Shaping an antibody to fit acylphosphatase

The antibody in this story covers a patch of bacterial acylphosphatase made of several loops, one face of a helix and parts of the neighboring strands. The surface is mixed, with tryptophan, methionine and prolines lying close to positively charged arginines and lysines.

The target sequence is: MKEYEIKVCGRVQGVWFRKFTKEKAKETGIKGWVKNLPDGNVLVIAQAEKTDLDTFIDYLKVGPPMARVDKIFTSENNVLSDFDNFSIKY

The starting antibody, an Fv of heavy and light variable domains, is: VH: EVQLVESGGGLVQPGGSLRLSCAASGYSLDNDIVNWVRQAPGKGLEWVGDILFAFGFTNYNQNFKDRFTISRDKSKNTAYLQMNSLRAEDTAVYYCARLTLDYNGEIILGYWGQGTLVTVSS VL: DIQMTQSPSSLSASVGDRVTITCRASESINVGGRNFFNWFQQKPGKAPKLLIYSASKLHSGVPSRFSGSGSGTDFTLTISSLQPEDFATYYCHQYYDDHIAFGQGTKVEIK

The two are predicted to dock like this:
Amino acid sequence: MKEYEIKVCGRVQGVWFRKFTKEKAKETGIKGWVKNLPDGNVLVIAQAEKTDLDTFIDYLKVGPPMARVDKIFTSENNVLSDFDNFSIKY
Amino acid sequence: EVQLVESGGGLVQPGGSLRLSCAASGYSLDNDIVNWVRQAPGKGLEWVGDILFAFGFTNYNQNFKDRFTISRDKSKNTAYLQMNSLRAEDTAVYYCARLTLDYNGEIILGYWGQGTLVTVSS
Amino acid sequence: DIQMTQSPSSLSASVGDRVTITCRASESINVGGRNFFNWFQQKPGKAPKLLIYSASKLHSGVPSRFSGSGSGTDFTLTISSLQPEDFATYYCHQYYDDHIAFGQGTKVEIK
């Protein structure tokens, strides 16, 4: 069980990226949340086993059809948060 | 020529149900977010909800969440708006519109259907 | 949810007049240098027609007398010299939040 902080950079706001992320998290068993950042990027906190996290990140690299994902930055958090679902934060 | 055509409007009694269709011809909706927008007589535009056509994921205006369902059929290149428990205040013209990338890679809501009228009346 | 407030609700003008319509968003919709904001024109019995996207960019086929300006929370549509075909209702629109919103509309009528 690991927790990642993932910053997704590109044309990723106004393109359904957060909703796409939530639906893919449900499909891959990821807990955490996703939100839009003031800089135009998207931030994801994702908690799961490493193999599920790797699969989830592969979905984020593609994104929904109108998204253009230019870069993804991933960092492992030292302390696991207590999540029971995956949600969109505003 | 690229067209969006709404259909399925008509007269329905309060408490009734109706399904609207938004069919696209001349291009594929696979890369689009299809929006439903309504306009009551003499009123402004009200967003109902949308669907990410390739995946079928939906998002709704909270006012309609329990009564309206958006879906699609990829083989027919068509989106749907299922309306249940209809009320007189649901009387409106219902438009579909596509959010898509233009030639320059800009996101636009530039392609609208002609609208279909739904009248909810005894 | 981000509310969009247009001003005025209606106006009367003559052909050749300069017309200005304003729209205010309840929260900034300029993010990452992008404005998630459009202007639409609608004539009776017709679907809305996109005029301006990204606050200031003219949609294809729209006459150059239309212009958009502003950023963040305050946006303006200007018609530099009103023509007979410009008598219509104008809507502002934001799509930054998951809940898309239109302004209440501004009706431009002949004086």

Antibody residues carry H: or L: for their chain and are numbered sequentially along it, while target residues have no prefix. Each step makes one or two replacements in the parent, the best design so far, and is judged against it. The structures and binding effects here may be plausible, but all are computed and none is measured.

What happens when H:T58Y in CDR-H2 is paired with H:I107M in CDR-H3? The design is predicted to bind much more weakly. In the parent, H:T58 only grazes W16 and K19, while H:I107 rests against V15. The variant cannot be placed reliably on the target, so there are no new contacts to read and no way to divide the blame. Both replacements are dropped.

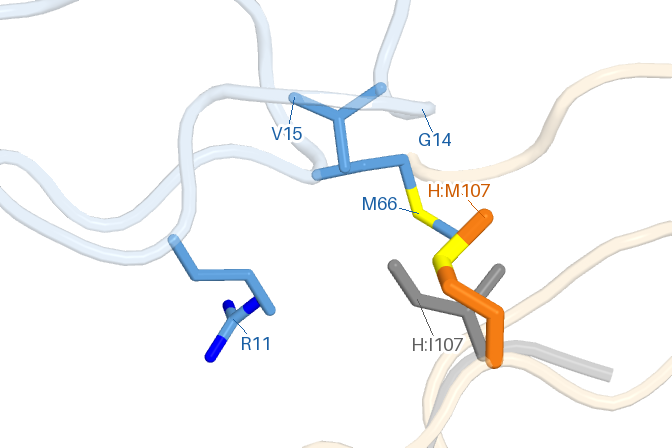
H:I107M near R11, G14, V15 and M66, with the old side chain in gray, the new one in orange and the target's residues in blue. In every panel, a dashed line is a polar contact in that particular model; a bond that most other predictions lack is treated as absent in the text.

Does it matter if H:I33L swaps one isomer for another in CDR-H1? It does: the variant is predicted to bind more weakly. H:I33 lies against W16 and M66, and with leucine the pose becomes uncertain. Leucine branches farther from the backbone and may fit this space less well, so isoleucine stays.

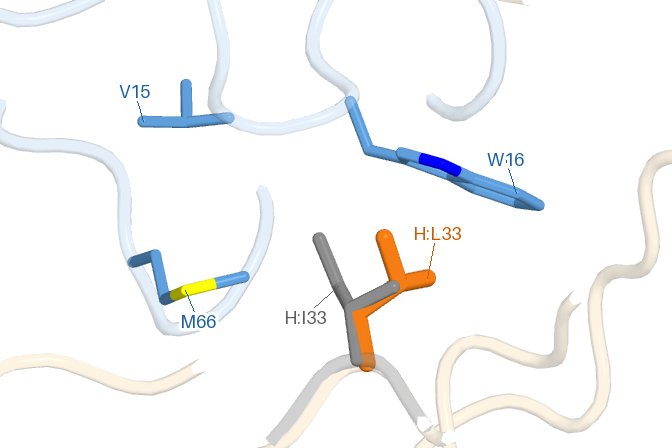
H:I33L beside V15, W16 and M66.

How about H:L101Y in CDR-H3 together with L:V31L in CDR-L1? This pair is predicted to bind much more weakly and is set aside. The original side chains touch M66 and P38, respectively. Both replacements add bulk where the proteins already meet, but without a dependable pose, crowding is only a guess.

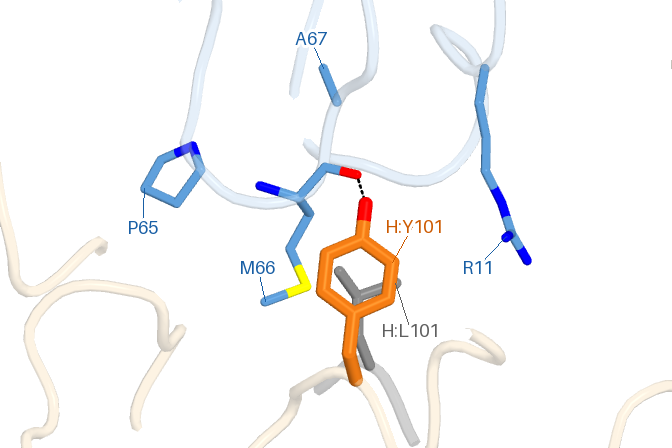
H:L101Y with R11, P65, M66 and A67.

What does L:R34T do in CDR-L1? Predicted binding is about the same. The arginine leans on R11 and hydrogen bonds to the backbone of Q13, whereas the shorter threonine makes no lasting contact. Perhaps removing a positive charge next to R11 offsets the lost bond. With nothing gained, the parent stands.

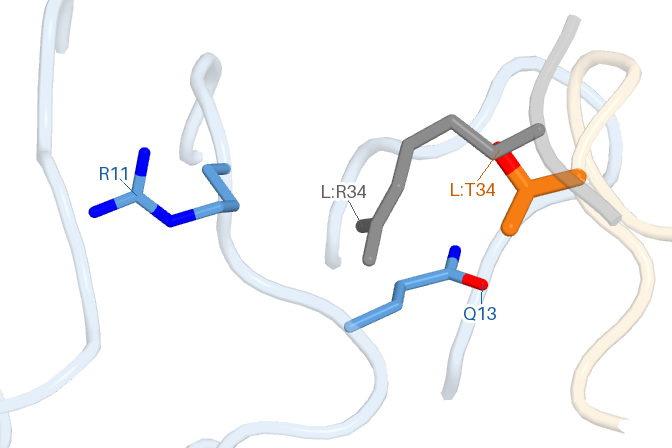
L:R34T near R11 and Q13.

And if L:D98S takes a negative charge out of CDR-L3? The design is expected to bind about as tightly as the parent, which is kept. The aspartate forms a salt bridge with R18 and a hydrogen bond with Y90, and serine holds neither. Meanwhile H:F57 picks up K19 and H:F55 leaves K24. Water competes for polar groups, which may be why these bonds count for so little here.

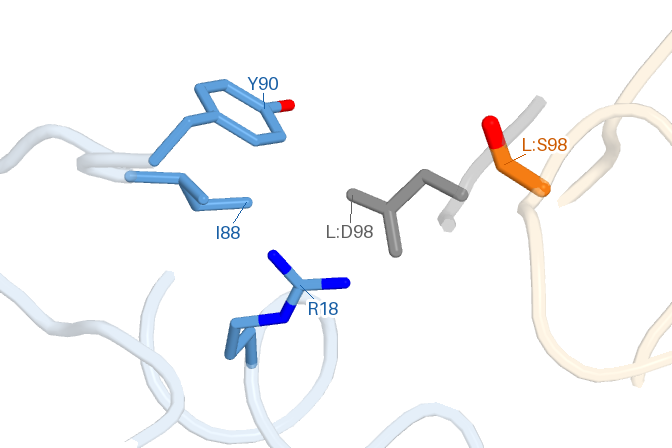
L:D98S with R18, I88 and Y90.

What comes of introducing two serines, H:A54S in CDR-H2 and L:V31S in CDR-L1? The result is predicted to bind much more tightly and becomes the parent. H:S54 just brushes P65, as the alanine did. The visible change is at L:31, where valine simply sat against P38. Serine hydrogen bonds to Q13 and to the backbone of L37, P38 and G40, and its neighbor L:G32 adds a backbone-to-backbone bond with P38. H:L101 also reaches R11, and L:Y95 meets G14. A small hydroxyl-bearing side chain suits a loop with exposed backbone, making L:V31S the likelier cause, though neither replacement is tested alone.

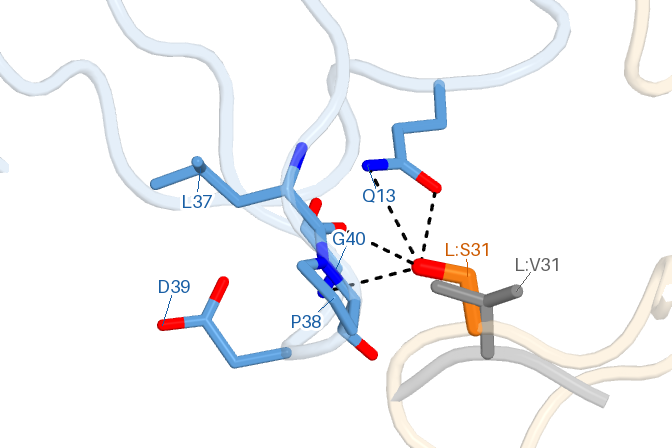
L:V31S among Q13, L37, P38, D39 and G40.

How does this parent take L:D98M in CDR-L3? It is predicted to bind much more weakly, so aspartate stays. Here L:D98 touches K19 and Y90 and hydrogen bonds to the latter. Methionine trades Y90 for I88, and H:N59 loses touch with K19, although other CDR-H2 residues gain contacts with P65 and F20. Since serine was tolerated in the earlier parent, the trouble may be a long, oily side chain in charged surroundings more than the missing acid.

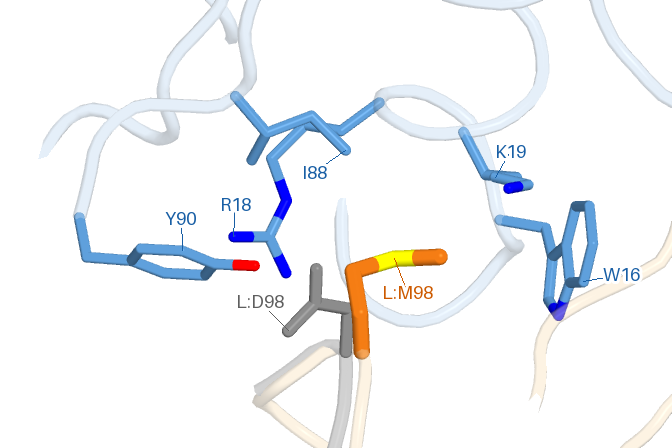
L:D98M with W16, R18, K19, I88 and Y90.

What if H:I33A cuts the CDR-H1 side chain down to a methyl group? This version is predicted to bind more tightly and takes over as the parent. Isoleucine touches V15, W16 and M66, while alanine keeps only W16. CDR-H2 rearranges its contacts: H:F55 gains P65 and H:F57 gains K19 and F20. In exchange, H:D50 loses its hydrogen bond to W16, H:L52 leaves P64 and H:F55 leaves K24. Taken with the leucine result, this suggests a cramped spot where less bulk lets the neighboring loop settle.

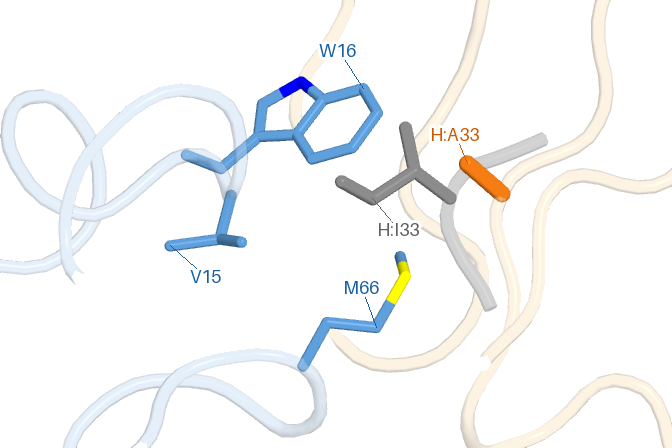
H:I33A beside V15, W16 and M66.

What about shrinking a CDR-H2 residue with H:L52S? The design is predicted to bind more weakly, and leucine is retained. Both side chains touch W16, but serine offers the ring much less nonpolar surface, a plausible reason for the loss. H:F55 also shifts from P65 to K24, while H:S54 moves against P65.

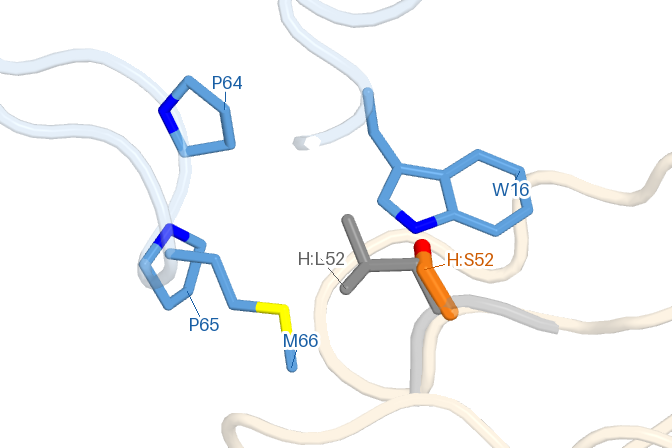
H:L52S with W16, P64, P65 and M66.

Where does H:L99E, which adds a charge to CDR-H3, leave things? It is predicted to bind more weakly and goes no further. Leucine spans W16 and M66. Glutamate keeps only W16, and H:I107 loses contact with R11. Although the target has positive charges to offer, this carboxylate finds none of them and probably pays for sitting in a hydrophobic patch.

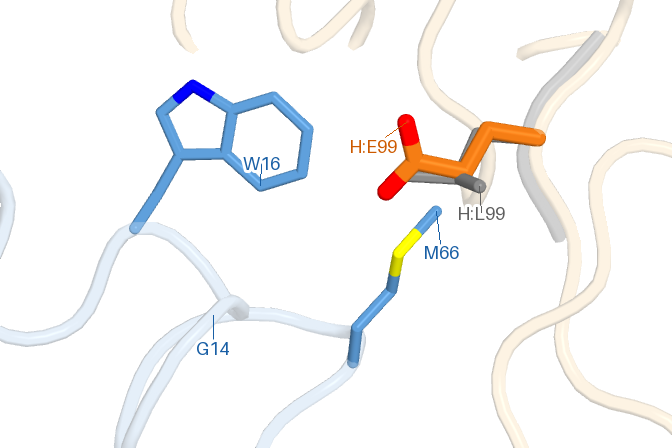
H:L99E near G14, W16 and M66.

What is the effect of H:N31S in CDR-H1 combined with H:F55W in CDR-H2? Together they are predicted to bind more weakly, and neither is kept. The asparagine rests on P65, whereas serine hardly reaches P65 or M66. Tryptophan preserves the phenylalanine's contacts with F20 and P65 and adds K24, while L:R34 loses its bond to the Q13 backbone. Either replacement could be responsible.

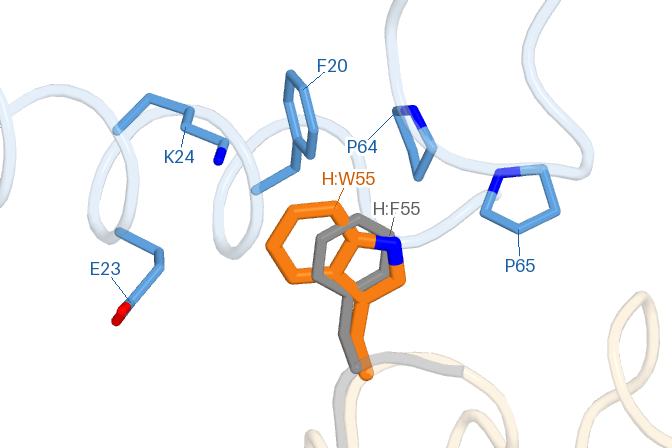
H:F55W with F20, E23, K24, P64 and P65.

How does an aromatic ring fare in CDR-H3, with H:I107Y? The variant is predicted to bind much more weakly, so isoleucine remains. In this parent it touches R11. Tyrosine does too, and also reaches V15 and hydrogen bonds to the backbone of Q13, while L:R34 loses its own bond there. The contacts do not explain so large a drop, especially as L:R34 seemed dispensable earlier. The ring may simply be too bulky.

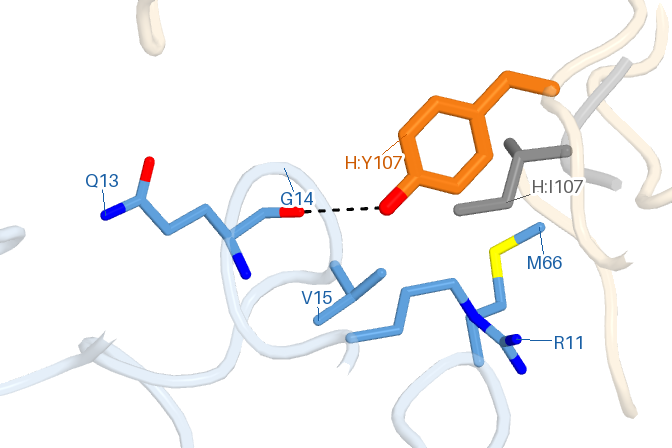
H:I107Y among R11, Q13, G14, V15 and M66.

What does H:N59F bring to CDR-H2? The design is predicted to bind more weakly and is discarded. Asparagine hydrogen bonds to K19, which phenylalanine cannot do, so it lies against K19 and W16 instead. K19 also loses H:F57 and its bond to the H:T58 backbone, and H:L99 comes off W16. A new salt bridge from H:D50 to K19 and extra contacts at P65 and K24 apparently fail to compensate.

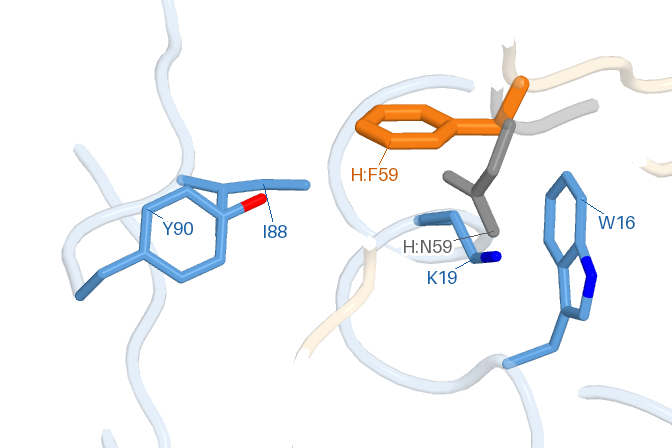
H:N59F near W16, K19, I88 and Y90, with the old binder laid onto the new pose.

What does H:L101Y do on its own in CDR-H3? It is predicted to bind more weakly, and the parent is unchanged. Leucine touches M66. Tyrosine keeps that contact, lies against R11 and hydrogen bonds to both R11 and the M66 backbone, while H:I107 gains M66. However, the H:G105 backbone loses its bond to R11, suggesting that the ring disturbs an arrangement worth more than the new contacts.

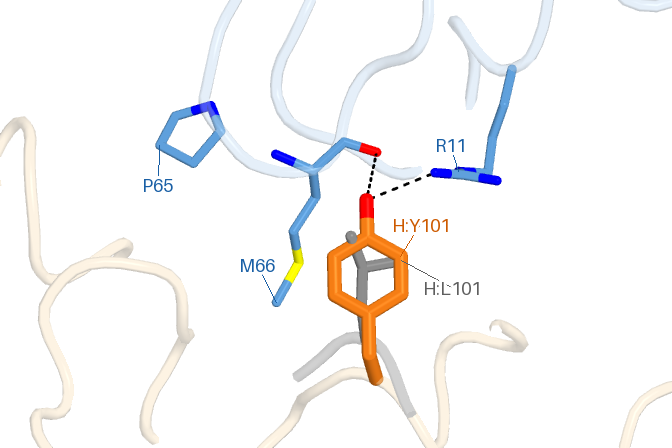
H:L101Y with R11, P65 and M66.

Would a compact side chain at the CDR-H2 site, H:N59V, behave differently from phenylalanine? It is predicted to bind much more weakly than the parent and is dropped. Valine likewise exchanges the K19 hydrogen bond for contact with W16 and K19. H:A33 and H:L99 lose W16 and H:F57 loses K19, although H:D50 regains its bond to W16 and CDR-H2 adds contacts at P65 and K24. With both a large and a small nonpolar residue falling short, the polar amide seems to be what matters.

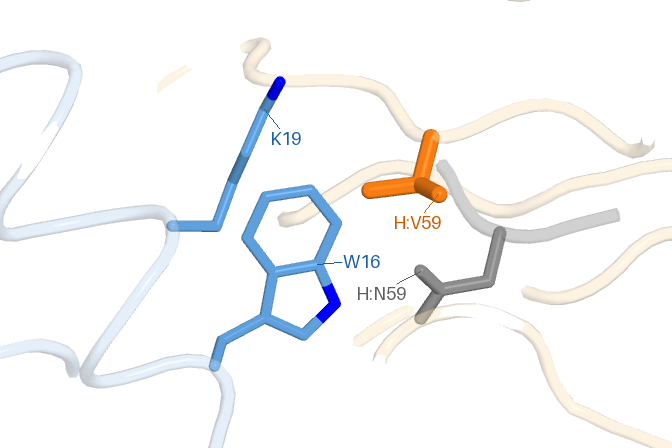
H:N59V beside W16 and K19.

What follows from enlarging a CDR-L3 ring with L:Y95W? The design is predicted to bind more tightly and becomes the parent. The tyrosine has no consistent target contact at this stage, whereas tryptophan settles against G14. Glycine has no side chain, so a broad ring can approach its backbone closely, which may explain the gain. H:I107 also picks up M66, while L:D98 gives up its bond to Y90.

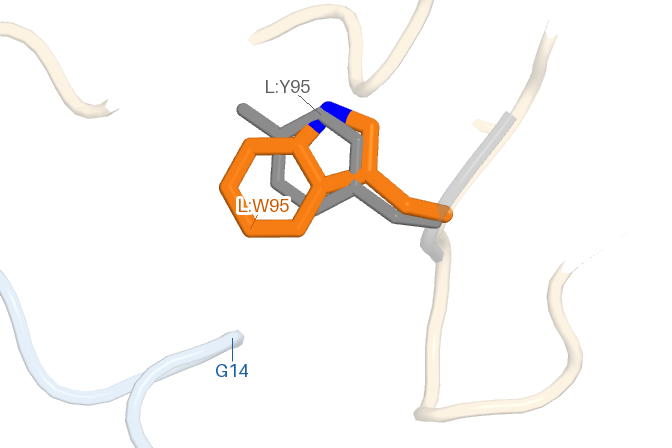
L:Y95W next to G14.

And H:L101F, the CDR-H3 ring without tyrosine's hydroxyl? It is predicted to bind much more weakly, so leucine stays. Phenylalanine adds R11 to the leucine's contact with M66, and L:D98 recovers its bond to Y90. As with tyrosine, though, the bond between H:G105 and R11 disappears. Both rings seem to disrupt it, and this one has no hydroxyl to offer in return.

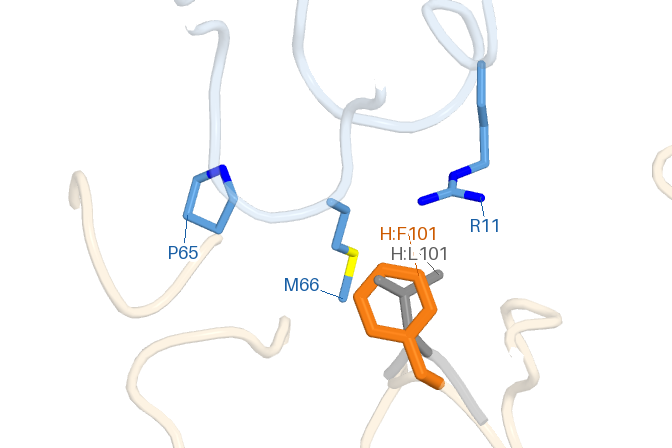
H:L101F with R11, P65 and M66.

The best design overall carries H:I33A, H:A54S, L:V31S and L:Y95W. It is predicted to bind much more tightly than the starting antibody, and its modelled interface is well defined.

Its sequence is: VH: EVQLVESGGGLVQPGGSLRLSCAASGYSLDNDAVNWVRQAPGKGLEWVGDILFSFGFTNYNQNFKDRFTISRDKSKNTAYLQMNSLRAEDTAVYYCARLTLDYNGEIILGYWGQGTLVTVSS VL: DIQMTQSPSSLSASVGDRVTITCRASESINSGGRNFFNWFQQKPGKAPKLLIYSASKLHSGVPSRFSGSGSGTDFTLTISSLQPEDFATYYCHQWYDDHIAFGQGTKVEIK

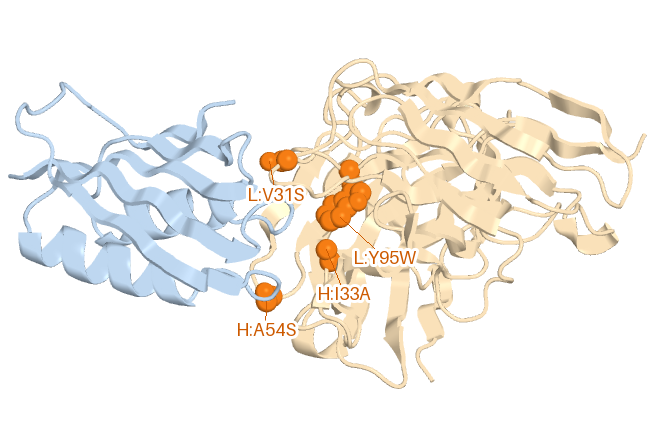
The whole final complex, with the target in pale blue, the binder in pale orange and the side chains that differ from the start as orange spheres.

So what does this target want? Around W16 and M66, the predictions favor a small residue at H:33 and medium-sized aliphatic ones at H:52, H:99, H:101 and H:107, with H:F55 and H:F57 covering the helix near F20. They favor a broad ring at L:95 over G14, and a polar amide at H:59 for K19. The loop from L37 to G40 appears to suit serine at L:31, though that gain arrives together with H:A54S. L:D97 and L:D98 pair with R18 in the final model, but L:D98, like L:R34, could give way to a small polar residue at little predicted cost in the starting design.

The predictions argue against aromatic rings at H:101 and H:107, nonpolar residues at H:59, methionine at L:98, and serine at H:52 or glutamate at H:99 beside W16. Above all, they favor side chains that fit without disturbing their neighbors over those that merely touch more of the target.